# Fitting a nanobody to a cupin domain

A methionine in one of the target's strands offers its flexible, nonpolar side chain to the long CDR3 loop of a nanobody. The target is a cupin type-2 domain-containing protein from Burkholderiales, and the binder is a 124-residue VHH.

Target sequence: MSLPHLASGQIASVLPLGARLDQTATQALFKEGPLEVMRLVLKAGKHVPPHAVDGPMTVQCLEGEVRVRVDGSERQLHQGDLLYLGPCVRYDVTAVSDASVLVTMVLPGSR

Starting binder: EVQLLESGGGEVQPGGSLRLSCAASGFTFSDYSMSWYRQAPGKQREWVSYIATSGSTNYAESVKGRFTISRDNAKNTLYLQMSSLRAEDTAVYYCAKAFTRSAYAFFGELIDVWGQGTLVTVKP

Co-folded model of the target and the binder:
């Protein structure tokens, strides 16, 4: 079940969930025109399959540790790390520990 | 109103094939990644396959090599070609649309619209 989305002017905290990770679902925070923002909650071992996004994006590790593979090259993100990915770059994500990640995307789209 | 309507389910012998269709309306189909999910009796709904707006595809490990997801944006239709069917593939299959246009329709928590489902039964 999806959680309510943010209206303009509303606040969502992206502080680490900590102990609440077990009780918190992955959530789309909002979308507006080309901009989409979501928080992924990933249990250790969760694999987000390889895919690409048609616009530029960031992956920000809010807590825990994730491994991001880009074109066969791996890097790990820890709390506070931000990764930029250009349009159409293929990547996957694996949670090394229980983690949450903020994903921000700017997508070209039809109106 | 957003609507997803699955069809093509039925009974099939082990090793058989079926093609599922999902007719979509009420949104710009080509802007959204789409998924198939399934729910076997007494089990939780599970992700089966995903197709991005780019045409890029992914599959749950249990169906890799046997199922093929595809889409026809001109017809607003999502497909699932199933082959080499097994008894454990028996389930109600659901077409799913995420709230976001992004490639994350493989997270069930991001799904905002589900179809009514179509039953696939693989007879022993």

Structures and outcomes alike are computed: a model's view of the interface, rather than an assay, settles each verdict.

Numbering runs sequentially along each chain, not by an antibody scheme, and the methionine is target M38. Every substitution is made in the parent, the best binder so far, which stays in place until a design improves on it.

## The CDR loops and their partners

Problem: How would you characterise the binding outcome of A to L at position 52, in CDR2?

Solution: Impaired binding is predicted. Binder A52 has no steady target contact, and with leucine the model cannot place the binder reliably. The larger side chain may crowd its own loop, but the contacts offer no explanation.

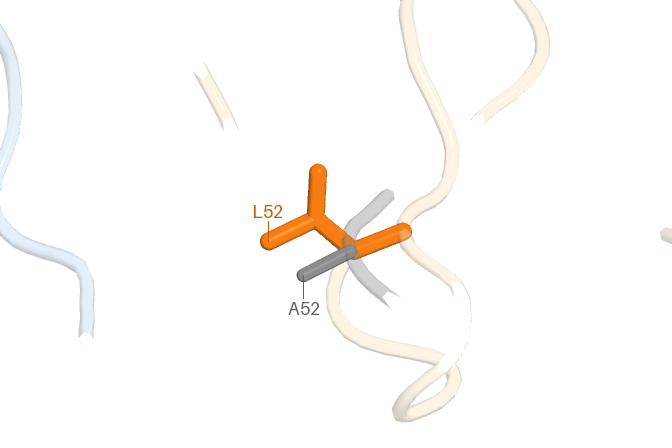
A to L at position 52, with the old side chain gray and the new one orange; target residues, blue in close-ups, are too distant to appear here. Each close-up shows one of several predicted models, with close polar atoms joined by dashes; only those that persist from model to model count as bonds in the text.

Problem: What would you expect from Y to Q at position 32, A to N at 103, Y to F at 104 and D to N at 112?

Solution: Probably much weaker binding, with no dependable modelled pose. In the parent, binder Y32 and Y104 hydrogen-bond to target K31 and Y91 respectively, binder A103 rests against target H51, and binder D112 grazes target S2. Phenylalanine lacks tyrosine's hydrogen-bonding hydroxyl, but any of the substitutions could be responsible.

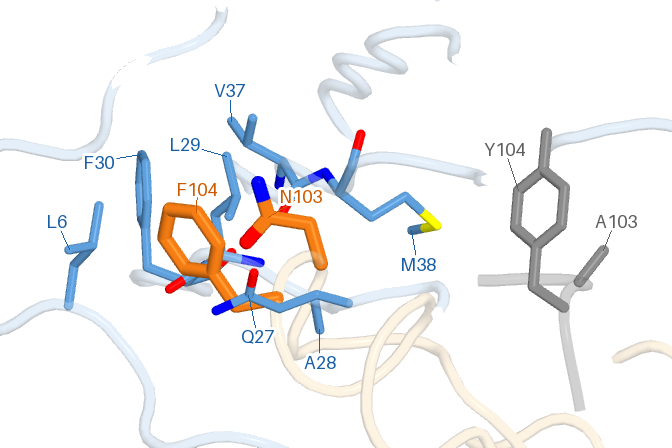
Y to F at 104 and A to N at 103, laid onto the parent's pose, with target Q27 to F30, V37 and M38.

Problem: Is T to H at position 28, with Y to A at 32, F to L at 99 and L to Y at 110, an upgrade over the parent?

Solution: No, it is a large predicted downgrade, and the binder's placement becomes uncertain. Binder F99 originally lies against target H5, A28 and K31, and binder L110 against target T26 to A28. Both are reshaped, while alanine removes the side chain that bonds to target K31. Binder T28 only brushes the target, though no cause is isolated.

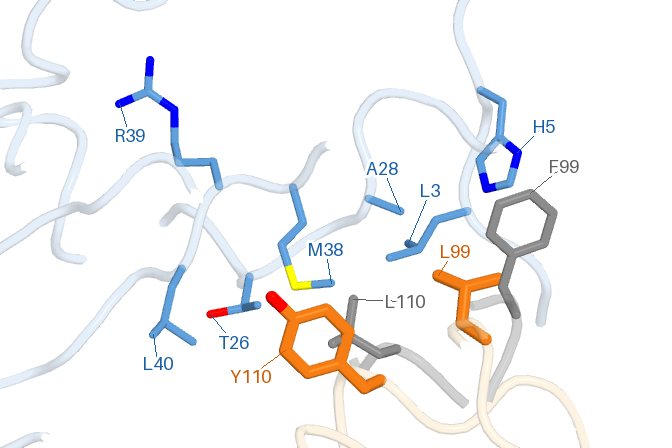
L to Y at 110 and F to L at 99, with target H5, T26, A28 and M38.

Problem: Does E to L at position 109, in CDR3, leave affinity intact?

Solution: No, predicted affinity drops sharply. Binder E109 sits against target A25 and T26, whereas leucine yields no convincing complex. There is no salt bridge to lose, so perhaps this spot simply suits a charged, water-friendly side chain.

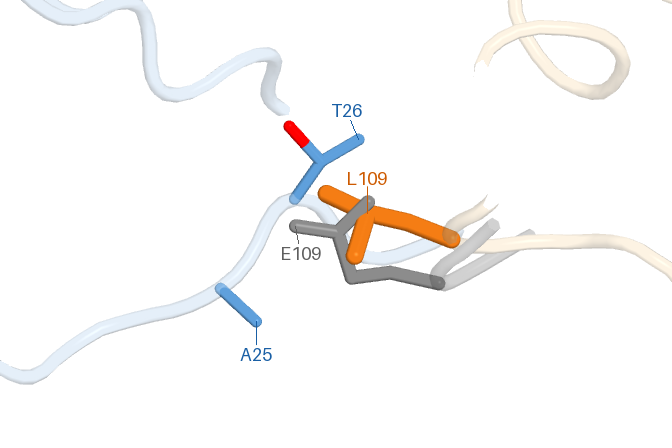
E to L at 109, with target A25 and T26.

Problem: What is the outcome of N to L at position 58, F to Q at 99, F to V at 106 and L to I at 110?

Solution: Predicted binding is severely impaired, and the pose is unresolved. Leucine cannot make binder N58's hydrogen bond to the backbone of target P50. The aromatic rings facing target H5 and P49 also disappear, and isoleucine changes the shape offered to target T26 to A28. These effects cannot be separated.

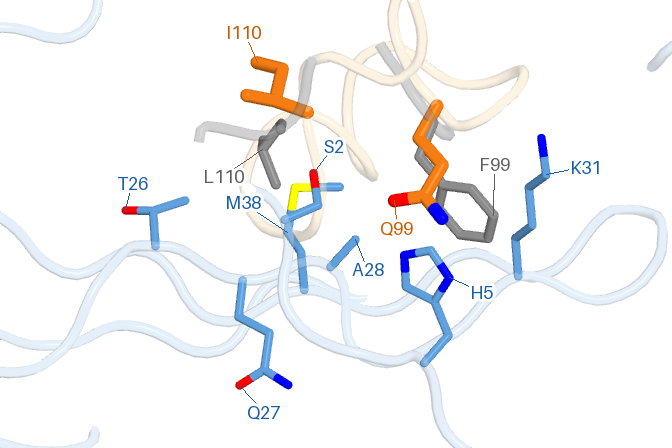
F to Q at 99 and L to I at 110, laid onto the parent's pose, with target H5, T26, A28 and K31.

Problem: What might S to N at position 102, A to K at 103, Y to F at 104 and F to V at 106 do to binding strength?

Solution: They are expected to weaken it greatly, and no trustworthy pose emerges. In the parent, this CDR3 stretch covers target M105, H51, M38, V48 and P49. Larger residues at binder 102 and 103 may not fit, and the hydroxyl that can bond to target Y91 is again missing.

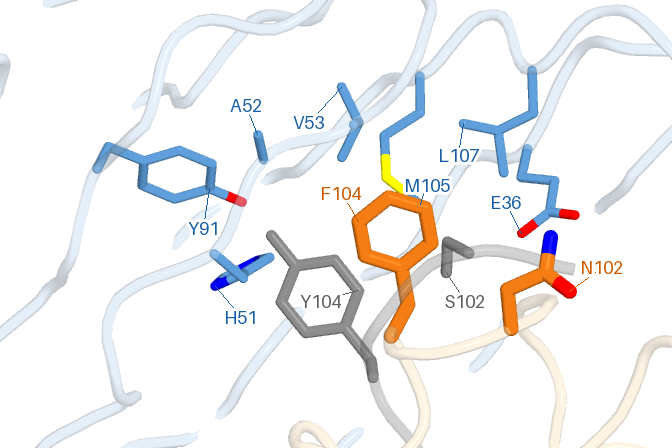
Y to F at 104 and S to N at 102, with target E36, H51, Y91 and M105.

## CDR3 across the target's strands

Problem: Is T to G at position 100 an upgrade?

Solution: No, it is a sideways move in the prediction. Binder T100 leans on target E36 and M38, while glycine only skims target K31 and E36. Hydrogen bonds to target K31 go, as does binder R101's salt bridge with target E36. Binder S102 gains a hydrogen bond to that glutamate, which may compensate.

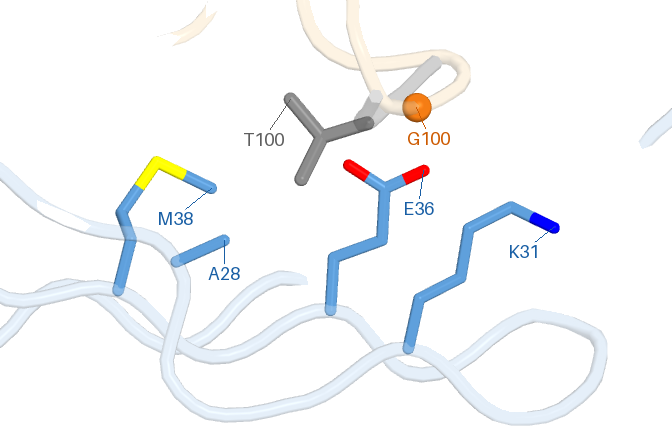
T to G at 100, with target A28, K31, E36 and M38.

Problem: Does N to D at position 58, with T to G at 100, A to P at 105 and F to E at 106, leave affinity unchanged?

Solution: No, predicted affinity actually rises greatly, and this design becomes the parent. Binder D58 gives up the bond to target P50, binder P105 newly brushes target H51, and binder E106 keeps contact with target P49 but not V48. Elsewhere, binder F99 extends its packing to target E36, and binder Y32 trades its hydrogen bond with target K31 for packing.

Proline may stiffen the loop, and glutamate may suit a partly exposed edge. Glycine alone makes little difference, so the gain probably needs at least one other substitution, though none can be singled out.

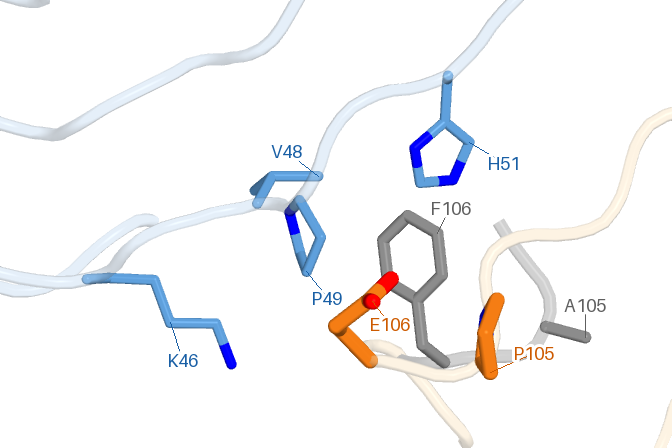
F to E at 106 and A to P at 105, with target K46, V48, P49 and H51.

Problem: How would you characterise F to M at position 99, R to S at 101, E to D at 106 and L to Y at 110?

Solution: Modelled binding is greatly impaired, and the pose shifts. Binder S101 hydrogen-bonds to target E36 but lacks arginine's reach to target P34 and L107 to G109. Binder M99 moves toward target T26 to A28, while binder Y110 retains only target M38 and binder D106 hardly reaches target P49. A new salt bridge from binder E109 to target K46 is apparently too little compensation.

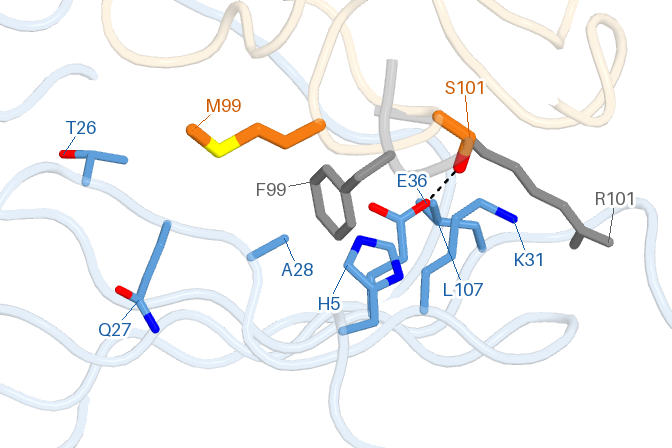
R to S at 101 and F to M at 99, with target H5, T26 to A28, E36 and L107.

Problem: What would you expect of S to R at position 30, F to L at 99, R to I at 101 and L to M at 110?

Solution: Probably far weaker binding, with no settled placement in the model. Isoleucine cannot reproduce binder R101's side-chain bond to the backbone of target L107. Binder S30's backbone bond to target S110, and the packing of binder F99 and L110 around target M38, may suffer too.

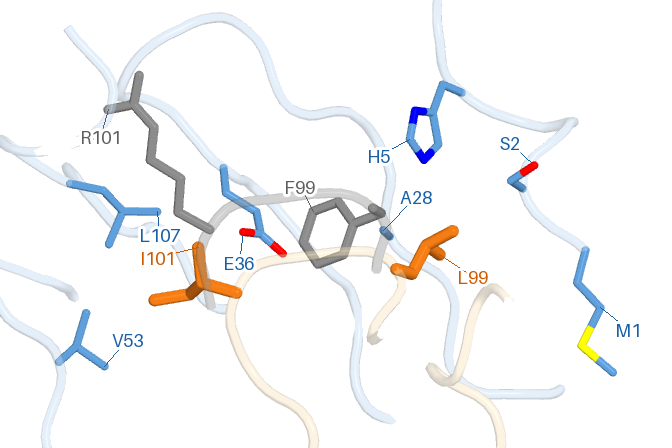
R to I at 101 and F to L at 99, with target H5, A28, E36 and L107.

Problem: Is F to L at position 99, by itself, an upgrade?

Solution: No, it is a steep predicted downgrade, leaving the pose in doubt. Binder F99 spans target H5, A28, F30, K31, E36 and M38. Leucine is also hydrophobic, so the ring's broad, flat shape probably matters.

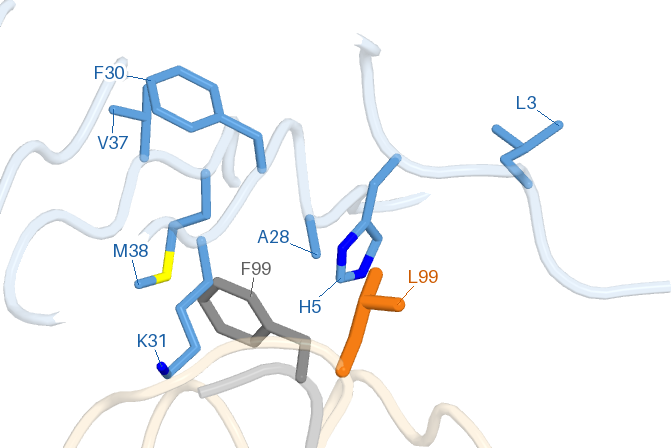
F to L at 99, laid onto the parent's pose, with target H5, A28, F30, K31 and M38.

Problem: Does A to D at position 98 preserve affinity?

Solution: No, computed affinity falls a long way. Binder A98 makes no lasting target contact, yet aspartate leaves the complex ill-defined. The contacts do not explain this; a charge at the base of CDR3 might disturb the loop.

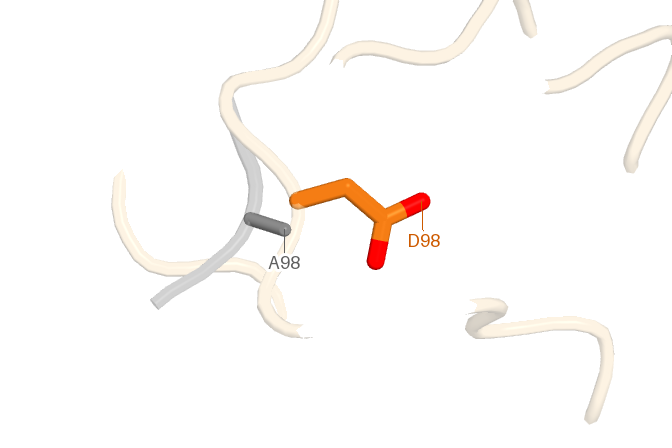
A to D at 98, laid onto the parent's pose, with no target residue near enough to draw.

Problem: What outcome follows R to Y at position 101, S to T at 102, A to F at 103 and E to N at 109?

Solution: Heavily impaired binding is predicted, without a reliable pose. In the parent, binder R101 and S102 hydrogen-bond to target E36, and binder A103's backbone bonds to target H51. New rings and branching could displace this segment, although binder E109, beside target A25 and T26, changes as well.

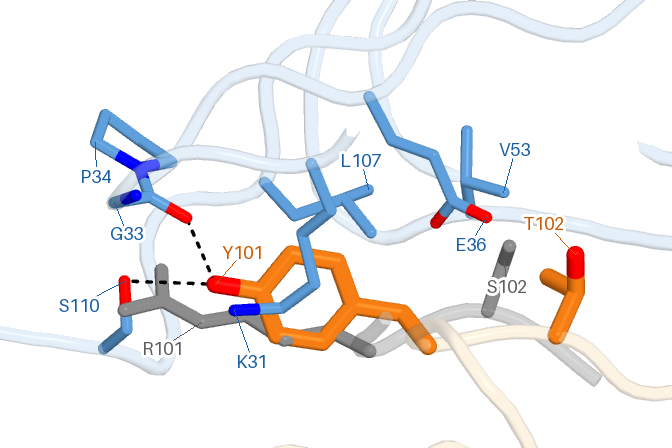
R to Y at 101 and S to T at 102, with target K31, P34, E36 and L107.

## CDR1 and the surface around target E36

Problem: What, if anything, would S to A at position 33 do to binding?

Solution: It is predicted to strengthen it, and this design becomes the parent. Neither residue steadily touches the target. Binder L110 gains packing against target Q27, while binder S102 loses its bonds to target E36 and its packing on target M105. The benefit is presumably indirect, perhaps through how the loops settle together.

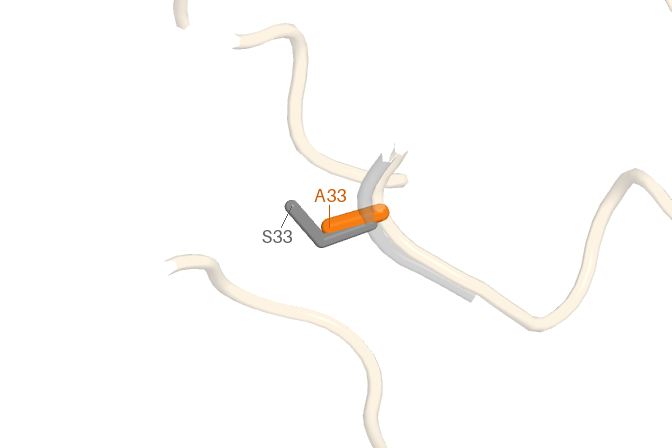
S to A at 33, with no target residue near enough to draw.

Problem: Is S to L at position 102 an upgrade over this parent?

Solution: No, it is a predicted downgrade. Serine lightly touches target E36, V53 and L107, and leucine packs against the latter two. However, binder D31 loses its salt bridge with target K31, and binder R101 loses its contact with target P34 and its bond to target L107. The local gain seems to cost more nearby.

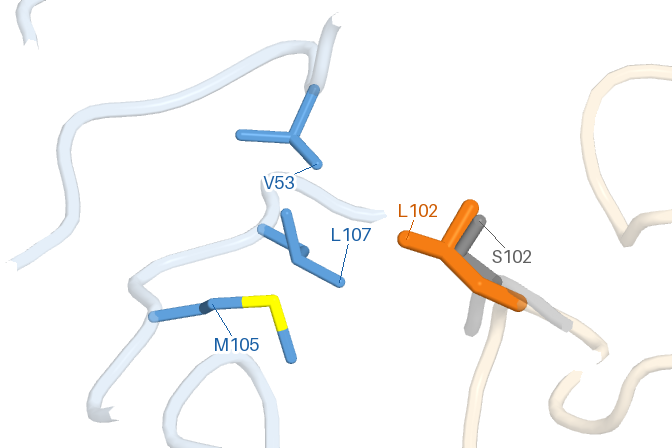
S to L at 102, with target V53, M105 and L107.

Problem: Does S to V at position 102 leave affinity intact?

Solution: No, predicted affinity drops. Valine merely grazes target V53 and L107. Binder R101 gains a bond to the backbone of target G33, but the same salt bridge and P34 contact vanish, and binder Y104 leaves target M105. Together, leucine and valine suggest that nonpolar bulk here unsettles neighbouring contacts.

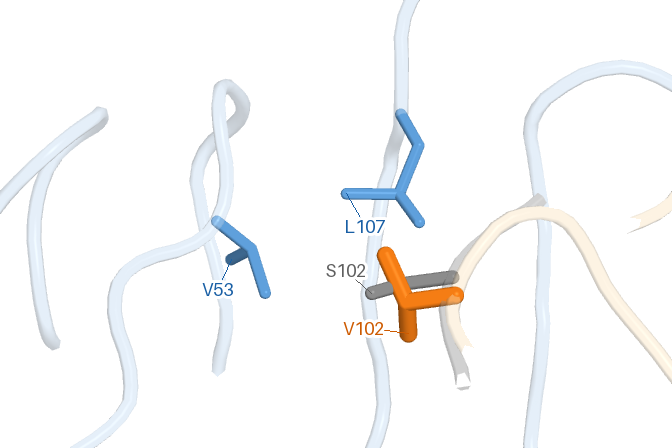
S to V at 102, with target V53 and L107.

Problem: How would you characterise S to T at position 30, G to Y at 100, R to A at 101 and P to I at 105?

Solution: Predicted binding is strongly impaired. Unlike glycine, binder Y100 packs against target A28, K31, E36 and M38 and bonds to the target's backbone, but it appears to displace binder F99 from E36 and M38. Binder A101 keeps only its backbone bond to target E36, and the light contacts at binder 30 and 105 disappear. Even with binder Y104 regaining its bond to target Y91, new contacts do not ensure a better design.

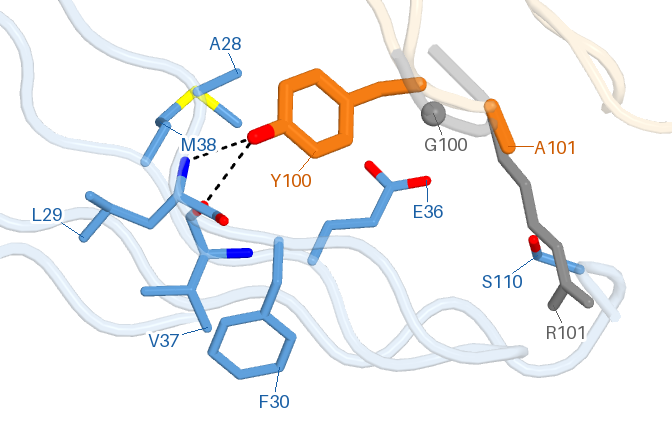
R to A at 101 and G to Y at 100, with target A28, L29, E36, V37 and M38.

## What this target wants

The best design overall carries S to A at position 33, N to D at 58, T to G at 100, A to P at 105 and F to E at 106. It is predicted to bind far better than the start, with a confidently modelled interface.

Final binder: EVQLLESGGGEVQPGGSLRLSCAASGFTFSDYAMSWYRQAPGKQREWVSYIATSGSTDYAESVKGRFTISRDNAKNTLYLQMSSLRAEDTAVYYCAKAFGRSAYPEFGELIDVWGQGTLVTVKP

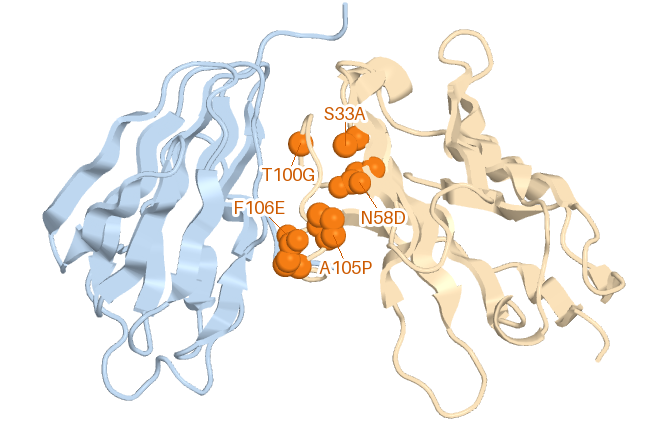
The whole final complex, with the target pale blue, the binder pale orange and the side chains that differ from the start as orange spheres.

The predictions favor a CDR3 that surrounds target M38 with aromatic and nonpolar side chains: binder F99, Y104 and L110, with F107 alongside on target L40, L42 and V48. Of these, only F99 is tested alone, and leucine is a poor replacement. Binder R101 supplies length and hydrogen bonds to the backbone of target L107 and P108, although every design that replaces it also changes other positions. At the margins, binder D31 pairs with target K31, and binder D112 bonds to target H5.

Within the binder, the predictions also favor alanine at 33, 52 and 98, serine at 102, glutamate at 109, and D58, G100, P105 and E106 taken as a set. They argue against nonpolar bulk at 52 or 102, a negative charge at 98, leucine at 109, and new contacts that come at the expense of F99 or R101.